# Refining a minibinder against an Echinicola DUF6922 protein

The target is a DUF6922 domain-containing protein from Echinicola.

Target sequence: MKPIKSNTTYPNLPQRLFWDFDFDKLDWDKSYRTVIERVIERGTKTEWTEMTRYYGKNLIKSTLKNEINYLPKYAIDLVEQNFGLKRTQLKCYKKTQSRHQHWL

Starting binder: GSWTPRERRYARQIRAIVSEFAREHDVSYSQIEPDRYRAIVRRGLREAGVSEAEVAEIMAFRDRVEDEQEAANR

The predicted pose of the binder on its target:
Amino acid sequence: MKPIKSNTTYPNLPQRLFWDFDFDKLDWDKSYRTVIERVIERGTKTEWTEMTRYYGKNLIKSTLKNEINYLPKYAIDLVEQNFGLKRTQLKCYKKTQSRHQHWL
Amino acid sequence: GSWTPRERRYARQIRAIVSEFAREHDVSYSQIEPDRYRAIVRRGLREAGVSEAEVAEIMAFRDRVEDEQEAANR
Repeated sequence: MKPIKSNTTYPNLPQRLFWDFDFDKLDWDKSYRTVIERVIERGTKTEWTEMTRYYGKNLIKSTLKNEINYLPKYAIDLVEQNFGLKRTQLKCYKKTQSRHQHWL
Repeated sequence: GSWTPRERRYARQIRAIVSEFAREHDVSYSQIEPDRYRAIVRRGLREAGVSEAEVAEIMAFRDRVEDEQEAANR
């Protein structure tokens, strides 16, 4: 019989992604915006897979479109490559284009 | 990681400032532009009475950690 914790466990993500946060108090459900942004910006392929397992693609895409205010340019490229979104659909990209393009 | 005891203290000081800001504003730090986030940390250290020399050391530590994470990701 498989242990009950294997299919519903919190994300197995390293503290290094969240070094500037109180990791022991990180609420994986309430802090999904932070976790998604950090994994996209700084995560390995394995960590991207773990994020996707826990949150699901639909929540991740919705968060990227509507709630993430900042991603560096290389991370925007990765989002397009991995989630089938165009950068013009991303809140972070639209904010950058309306303010300061030299930061690209 | 392999931080020295001094670096662990710096990280704790940063986390305290970041935790207070998040609670006050009910926002994720990842949603703050990098320059603003950095400025919030520096201001918080000064408000906590940290000397300018040590503020500079803590901010340099922060910047090194951030640079290391970006390099590892690329």

All structures and effects on binding described here are computed, not measured, and rest on how a structure prediction model rated each interface.

## The binder's central loop and the contacts around target W19

The first mutant was S28H/Q31E/R62Q. In the parent, meaning the best design so far, loop residue S28 hydrogen-bonded to target T34, nearby Q31 rested against target N69, and R62 in helix 3 lay against target W19. Incorporating the three replacements was predicted to reduce affinity greatly, and they were dropped. The mutant had no reliable bound pose, so its contacts could not be read and no single replacement could be blamed.

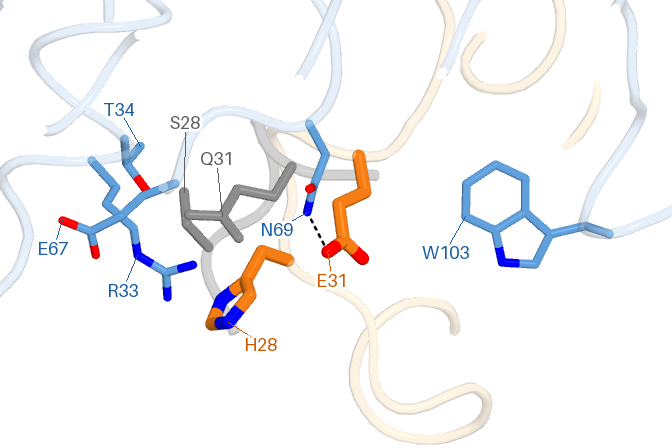
Q31E and S28H near target R33, T34 and N69, with old side chains in gray, new ones in orange and target residues in blue. In every panel, a dashed line is a polar contact in that particular model; a bond that most other predictions lack is treated as absent in the text.

I14E changed a helix 1 isoleucine that packed against target W19. Applied to this binder, it was predicted to be highly detrimental to binding, and the parent was kept. Again the model could not place the binder with confidence. A tryptophan ring suits greasy neighbors, and glutamate probably failed by putting a charge against that ring, close to the acidic target D20.

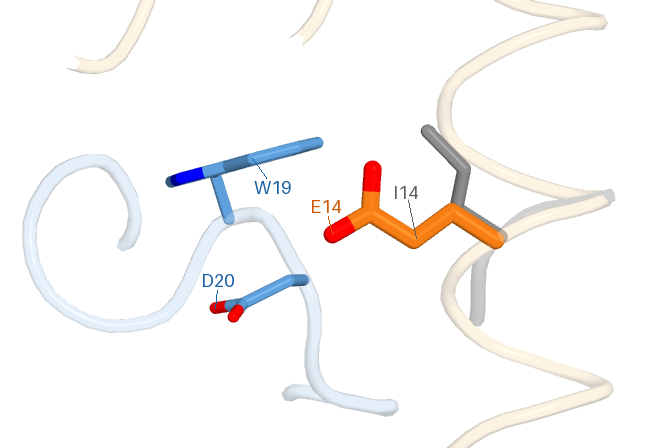
I14E, overlaid on the parent's pose, beside target W19 and D20.

S28D replaced only the loop serine that bonded to target T34. The computed verdict was that it weakened binding, so serine stayed. The aspartate lay against target R33 and formed a salt bridge with it, while binder S30 gained contact with target T34 and binder E33 with target Y70. The original hydrogen bond was gone, however, and an exposed salt bridge apparently did not make up for it.

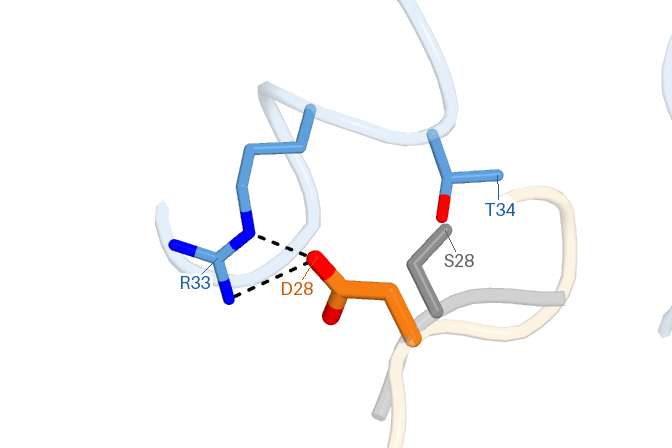
S28D with target R33 and T34.

Q31L/F61I/R74E combined changes in three places. Q31 had rested on target N69, F61 in helix 3 had only grazed target W19, and the terminal R74 had no lasting contact with the target. The predicted effect on binding was strongly negative, and none of the three was retained. No dependable pose emerged, which left the cause unresolved.

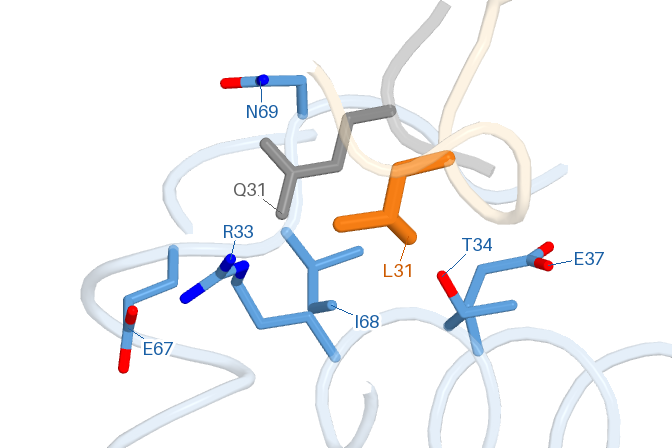
Q31L, overlaid on the parent's pose, near target E37, E67, I68 and N69.

S28H, this time alone, put an imidazole ring in place of the hydroxyl that bonded to target T34. As modelled, it was a loss for binding and was set aside. The histidine merely brushed target K30, R33 and T34, although binder E33 gained contact with target Y70. As with aspartate, losing the serine's hydrogen bond was the likely cost. This replacement may therefore have contributed to the first mutant's much larger drop.

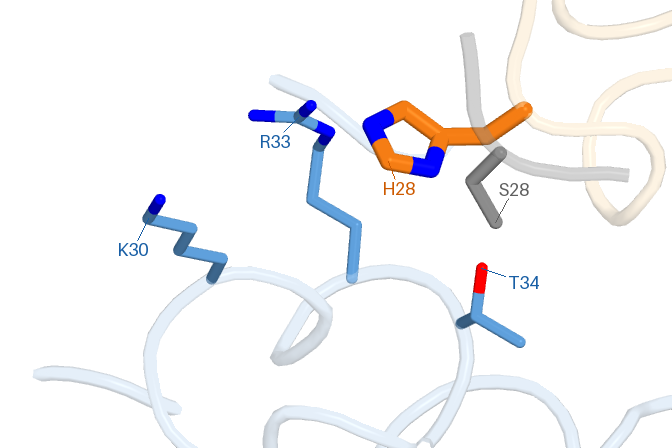
S28H with target K30, R33 and T34.

Q31G removed the loop side chain that lay against target N69. This mutant's predicted binding was on par with that of the parent, which stayed in place. Glycine made only glancing contact with target E37, N69 and Y70. Elsewhere, binder E33 settled against target Y70, binder W3 left target W19, and binder N73 traded its hydrogen bond to the backbone of target E41 for one to target R16. The glutamine side chain seemed to contribute little that could not be recovered elsewhere.

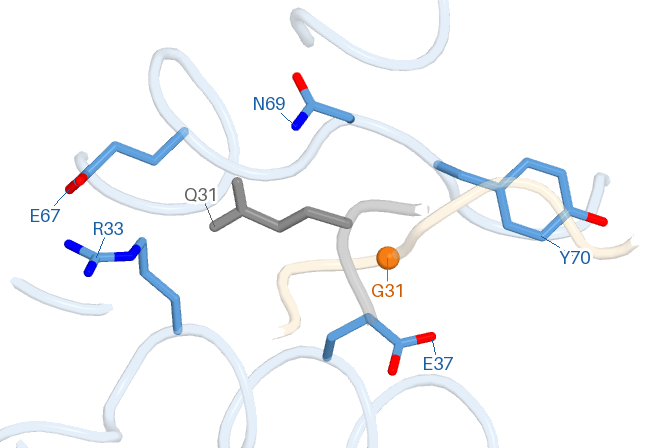
Q31G near target E37, N69 and Y70.

E33G changed the loop glutamate just before helix 2, a residue that only skimmed target W103. Incorporating it was predicted to boost affinity, and this mutant became the parent. The glycine lay lightly against target Y70, too small a change in contacts to explain the gain. It may have helped to shed a charge that had no partner, or to let the backbone turn more easily into the helix.

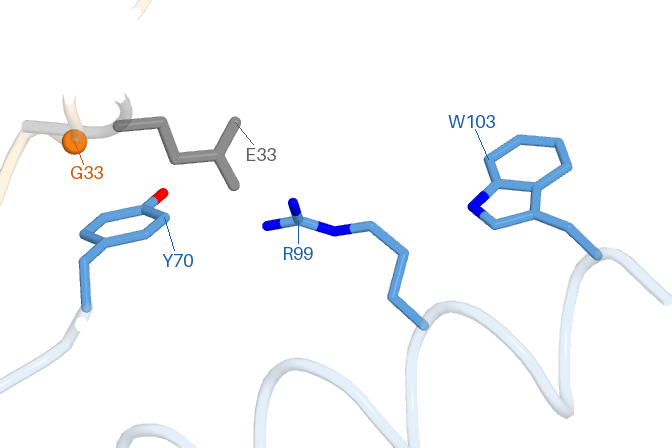
E33G with target Y70, R99 and W103.

## Helix 2 and the loop leading into it

R36Q/Y37R/A39Q altered helix 2, where Y37 hydrogen-bonded to target D20, while R36 and A39 had no persistent contact with the target. Applied together, the replacements were predicted to be beneficial for binding, and all three were carried forward. Neither new glutamine engaged the target, and binder R37 sat near target R38 and R42, a meeting of like charges that would normally be unfavorable.

The binder also shifted its pose. Its S30 moved off target E37 to pack against and hydrogen-bond with target T34. Its Q31 came to rest on target I68, giving up a hydrogen bond to the backbone of target E67 and another from its own backbone to target N69. The reseated loop may account for the gain, but no one replacement could be credited.

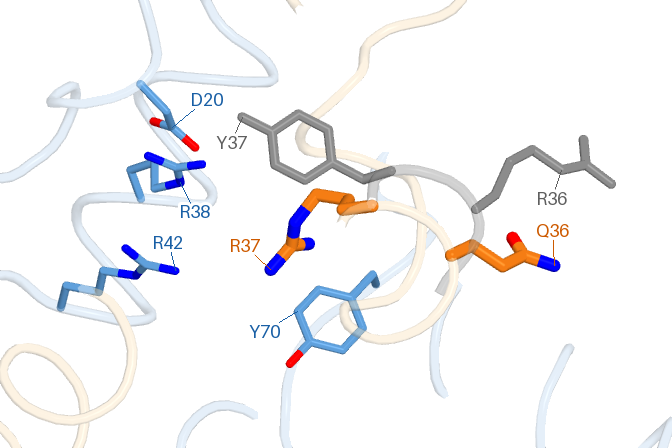
Y37R and R36Q with target D20, R38, R42 and Y70.

Q31D shortened and charged a residue that now packed against target I68 and hydrogen-bonded to the backbone of target N69. The prediction was that it weakened binding, so glutamine was kept. The aspartate lay against target N69 and still made a hydrogen bond to it, and binder Q69 gained contact with target R16. Since glycine had been tolerated here in an earlier parent, lost bulk was an unlikely explanation. More plausibly, a negative charge was unwelcome near target E37 and E67.

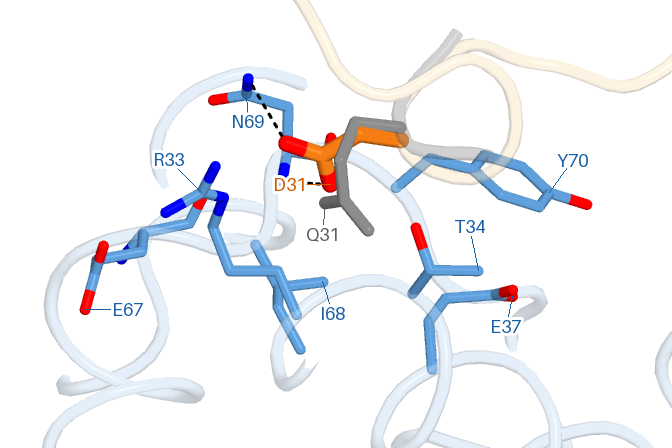
Q31D among target E37, E67, I68 and N69.

R15L/S30Q/P34I replaced three residues at the interface. R15 in helix 1 hydrogen-bonded to the backbone of target W19 and F21 and lay against target D20 and F21. S30 bonded to target T34, and P34, at the start of helix 2, packed against target Y70. The computed effect on binding was severely negative, and the mutant was discarded. It yielded no trustworthy pose. Glutamine might have been too long for the serine's site, or the helix might have needed its proline, but the three changes could not be separated.

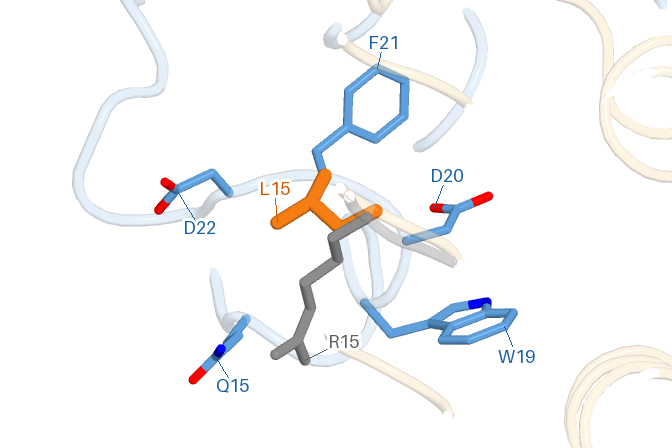
R15L, overlaid on the parent's pose, beside target W19, D20 and F21.

I32F enlarged a hydrophobic loop residue that had only marginal contact with target Y70. In the model it was a gain for binding, and it joined the parent. The phenylalanine was no more engaged with target Y70 than the isoleucine had been. Binder Y29, however, now packed against target D20 and hydrogen-bonded to it, while binder Q31 lost contact with target I68. The benefit was probably indirect, with the larger ring adjusting how the loop presented Y29.

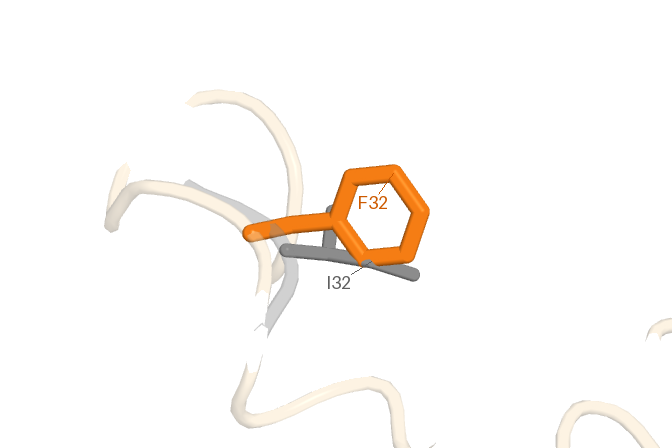
Close-up of I32F, with no target residue near enough to be drawn.

## Helices 1 and 3 and the ends of the loop

In the parent of A11V/G33P/R62Y, A11 in helix 1 made no regular contact with the target, G33 grazed target Y70, and R62 lay against target W19. The mutant's predicted binding was about level with the parent's, and it was not adopted. V11 and Y62 both packed against target W19 and P33 against target Y70, while binder S30 lost its packing on target T34. The extra nonpolar contact brought no net benefit, although opposing effects could have cancelled out.

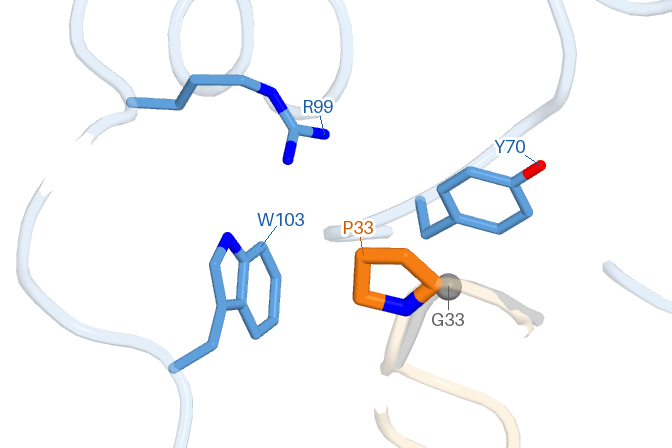
G33P with target Y70, R99 and W103.

S28L put a hydrophobic side chain in place of the serine bonded to target T34. Incorporating it was predicted to reduce affinity, and the parent stood. Leucine leaned on target R33 instead, and binder Y29 lost its packing against target D20. Acidic, aromatic and aliphatic replacements had now all fallen short at position 28. Each had given up the hydrogen bond to target T34, which suggested that this site favored a small hydroxyl.

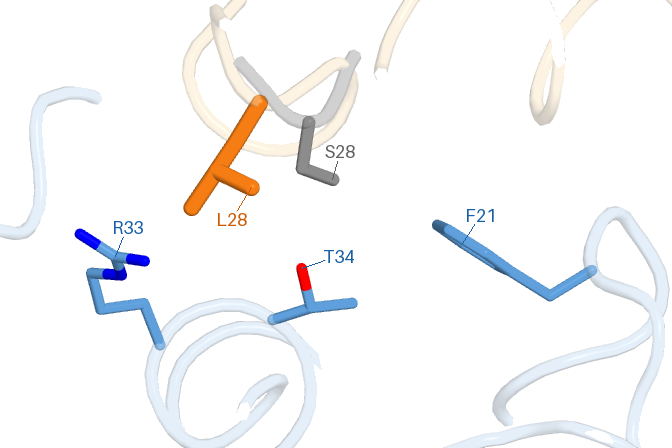
S28L with target F21, R33 and T34.

R15S trimmed away the arginine that bonded to the backbone of target W19 and F21 and packed against target D20 and F21. Applied to this parent, it was predicted to be neutral for binding and was not carried forward. Serine kept contact with target F21, and binder I14 gained contact with target D20. The arginine's hydrogen bonds were evidently dispensable, perhaps because exposed backbone groups can bond to water about as well.

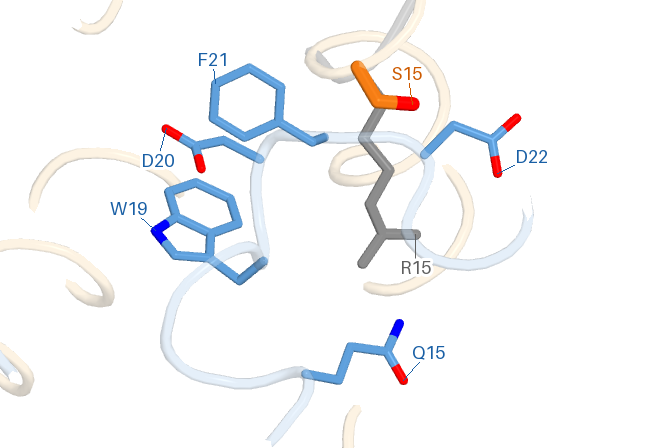
R15S beside target W19, D20 and F21.

E66V changed a helix 3 glutamate that packed against and hydrogen-bonded to target W19 and formed a salt bridge with target R42, despite lying near the like-charged target D20. The model's call was that it weakened binding, so glutamate remained. Valine hardly reached target W19 or R42. Binder R37 gained a salt bridge to target E37 and contact with target Y70, and binder Q69 bonded to target R42, while binder S30 lost its packing on target T34. The new contacts apparently could not replace a side chain that engaged both the tryptophan and the arginine.

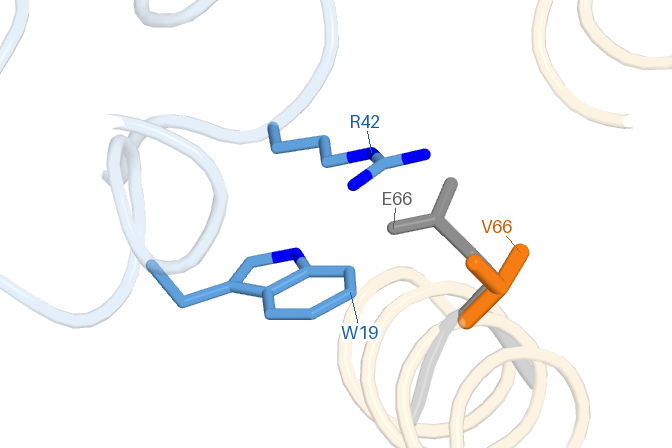
E66V with target W19 and R42.

R15S/F32Y/E66K removed the arginine lying along target W19 to F21, added a hydroxyl to the ring that grazed target Y70, and reversed the charge of the glutamate paired with target R42. The predicted effect on binding was heavily negative, and the parent was retained. No credible pose was found. Because R15S alone had been neutral, suspicion fell on the other two replacements or on the combination. E66K was the likelier cause, since it would set a positive charge against target R42, but it was never tested alone.

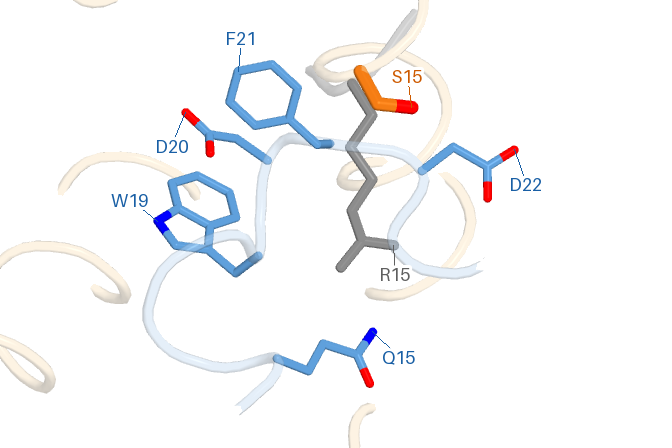
R15S with target Q15, W19, D20, F21 and D22.

## The complete interface

The best design carried I32F/E33G/R36Q/Y37R/A39Q. It had a confidently modelled interface, and its predicted binding was far better than that of the starting binder.

Final binder: GSWTPRERRYARQIRAIVSEFAREHDVSYSQFGPDQRRQIVRRGLREAGVSEAEVAEIMAFRDRVEDEQEAANR

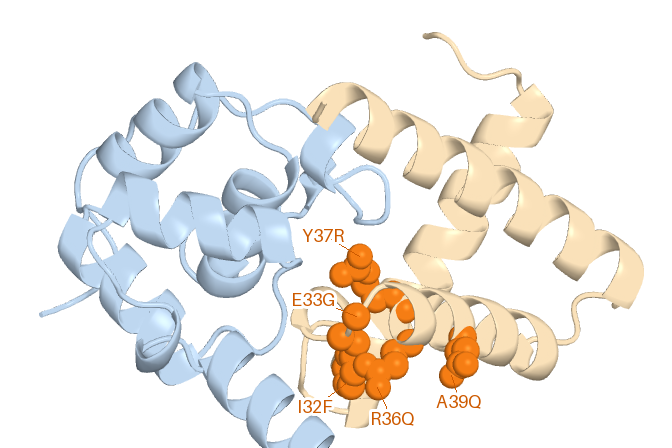
The final complex, with the target in pale blue, the binder in pale orange and side chains that differ from the start as orange spheres.

The predictions favored a binder that surrounds target W19, here with W3, I14, R62, V65 and E66. Position 14 did far better with hydrophobic isoleucine than with an acid. Position 66 favored glutamate, which could hydrogen-bond to the tryptophan and pair with target R42. Binder Q69 and N73 also packed against that arginine, and binder V18 and Y29 covered target F21, though none of these was varied. Binder R15 looked well connected but could give way to serine.

In the loop, the predictions favored serine at position 28 for its hydrogen bond to target T34, which binder S30 also bonded. Phenylalanine at 32 and glycine at 33 each helped while scarcely touching the target, probably by shaping the loop, which in the end held binder Y29 against target D20 and binder P34 against target Y70. The helix 2 replacements Q36, R37 and Q39 were supported only as a set. The changes the predictions argued against were an acid at binder position 14 or 31, a larger side chain at 28, and loss of the glutamate at 66.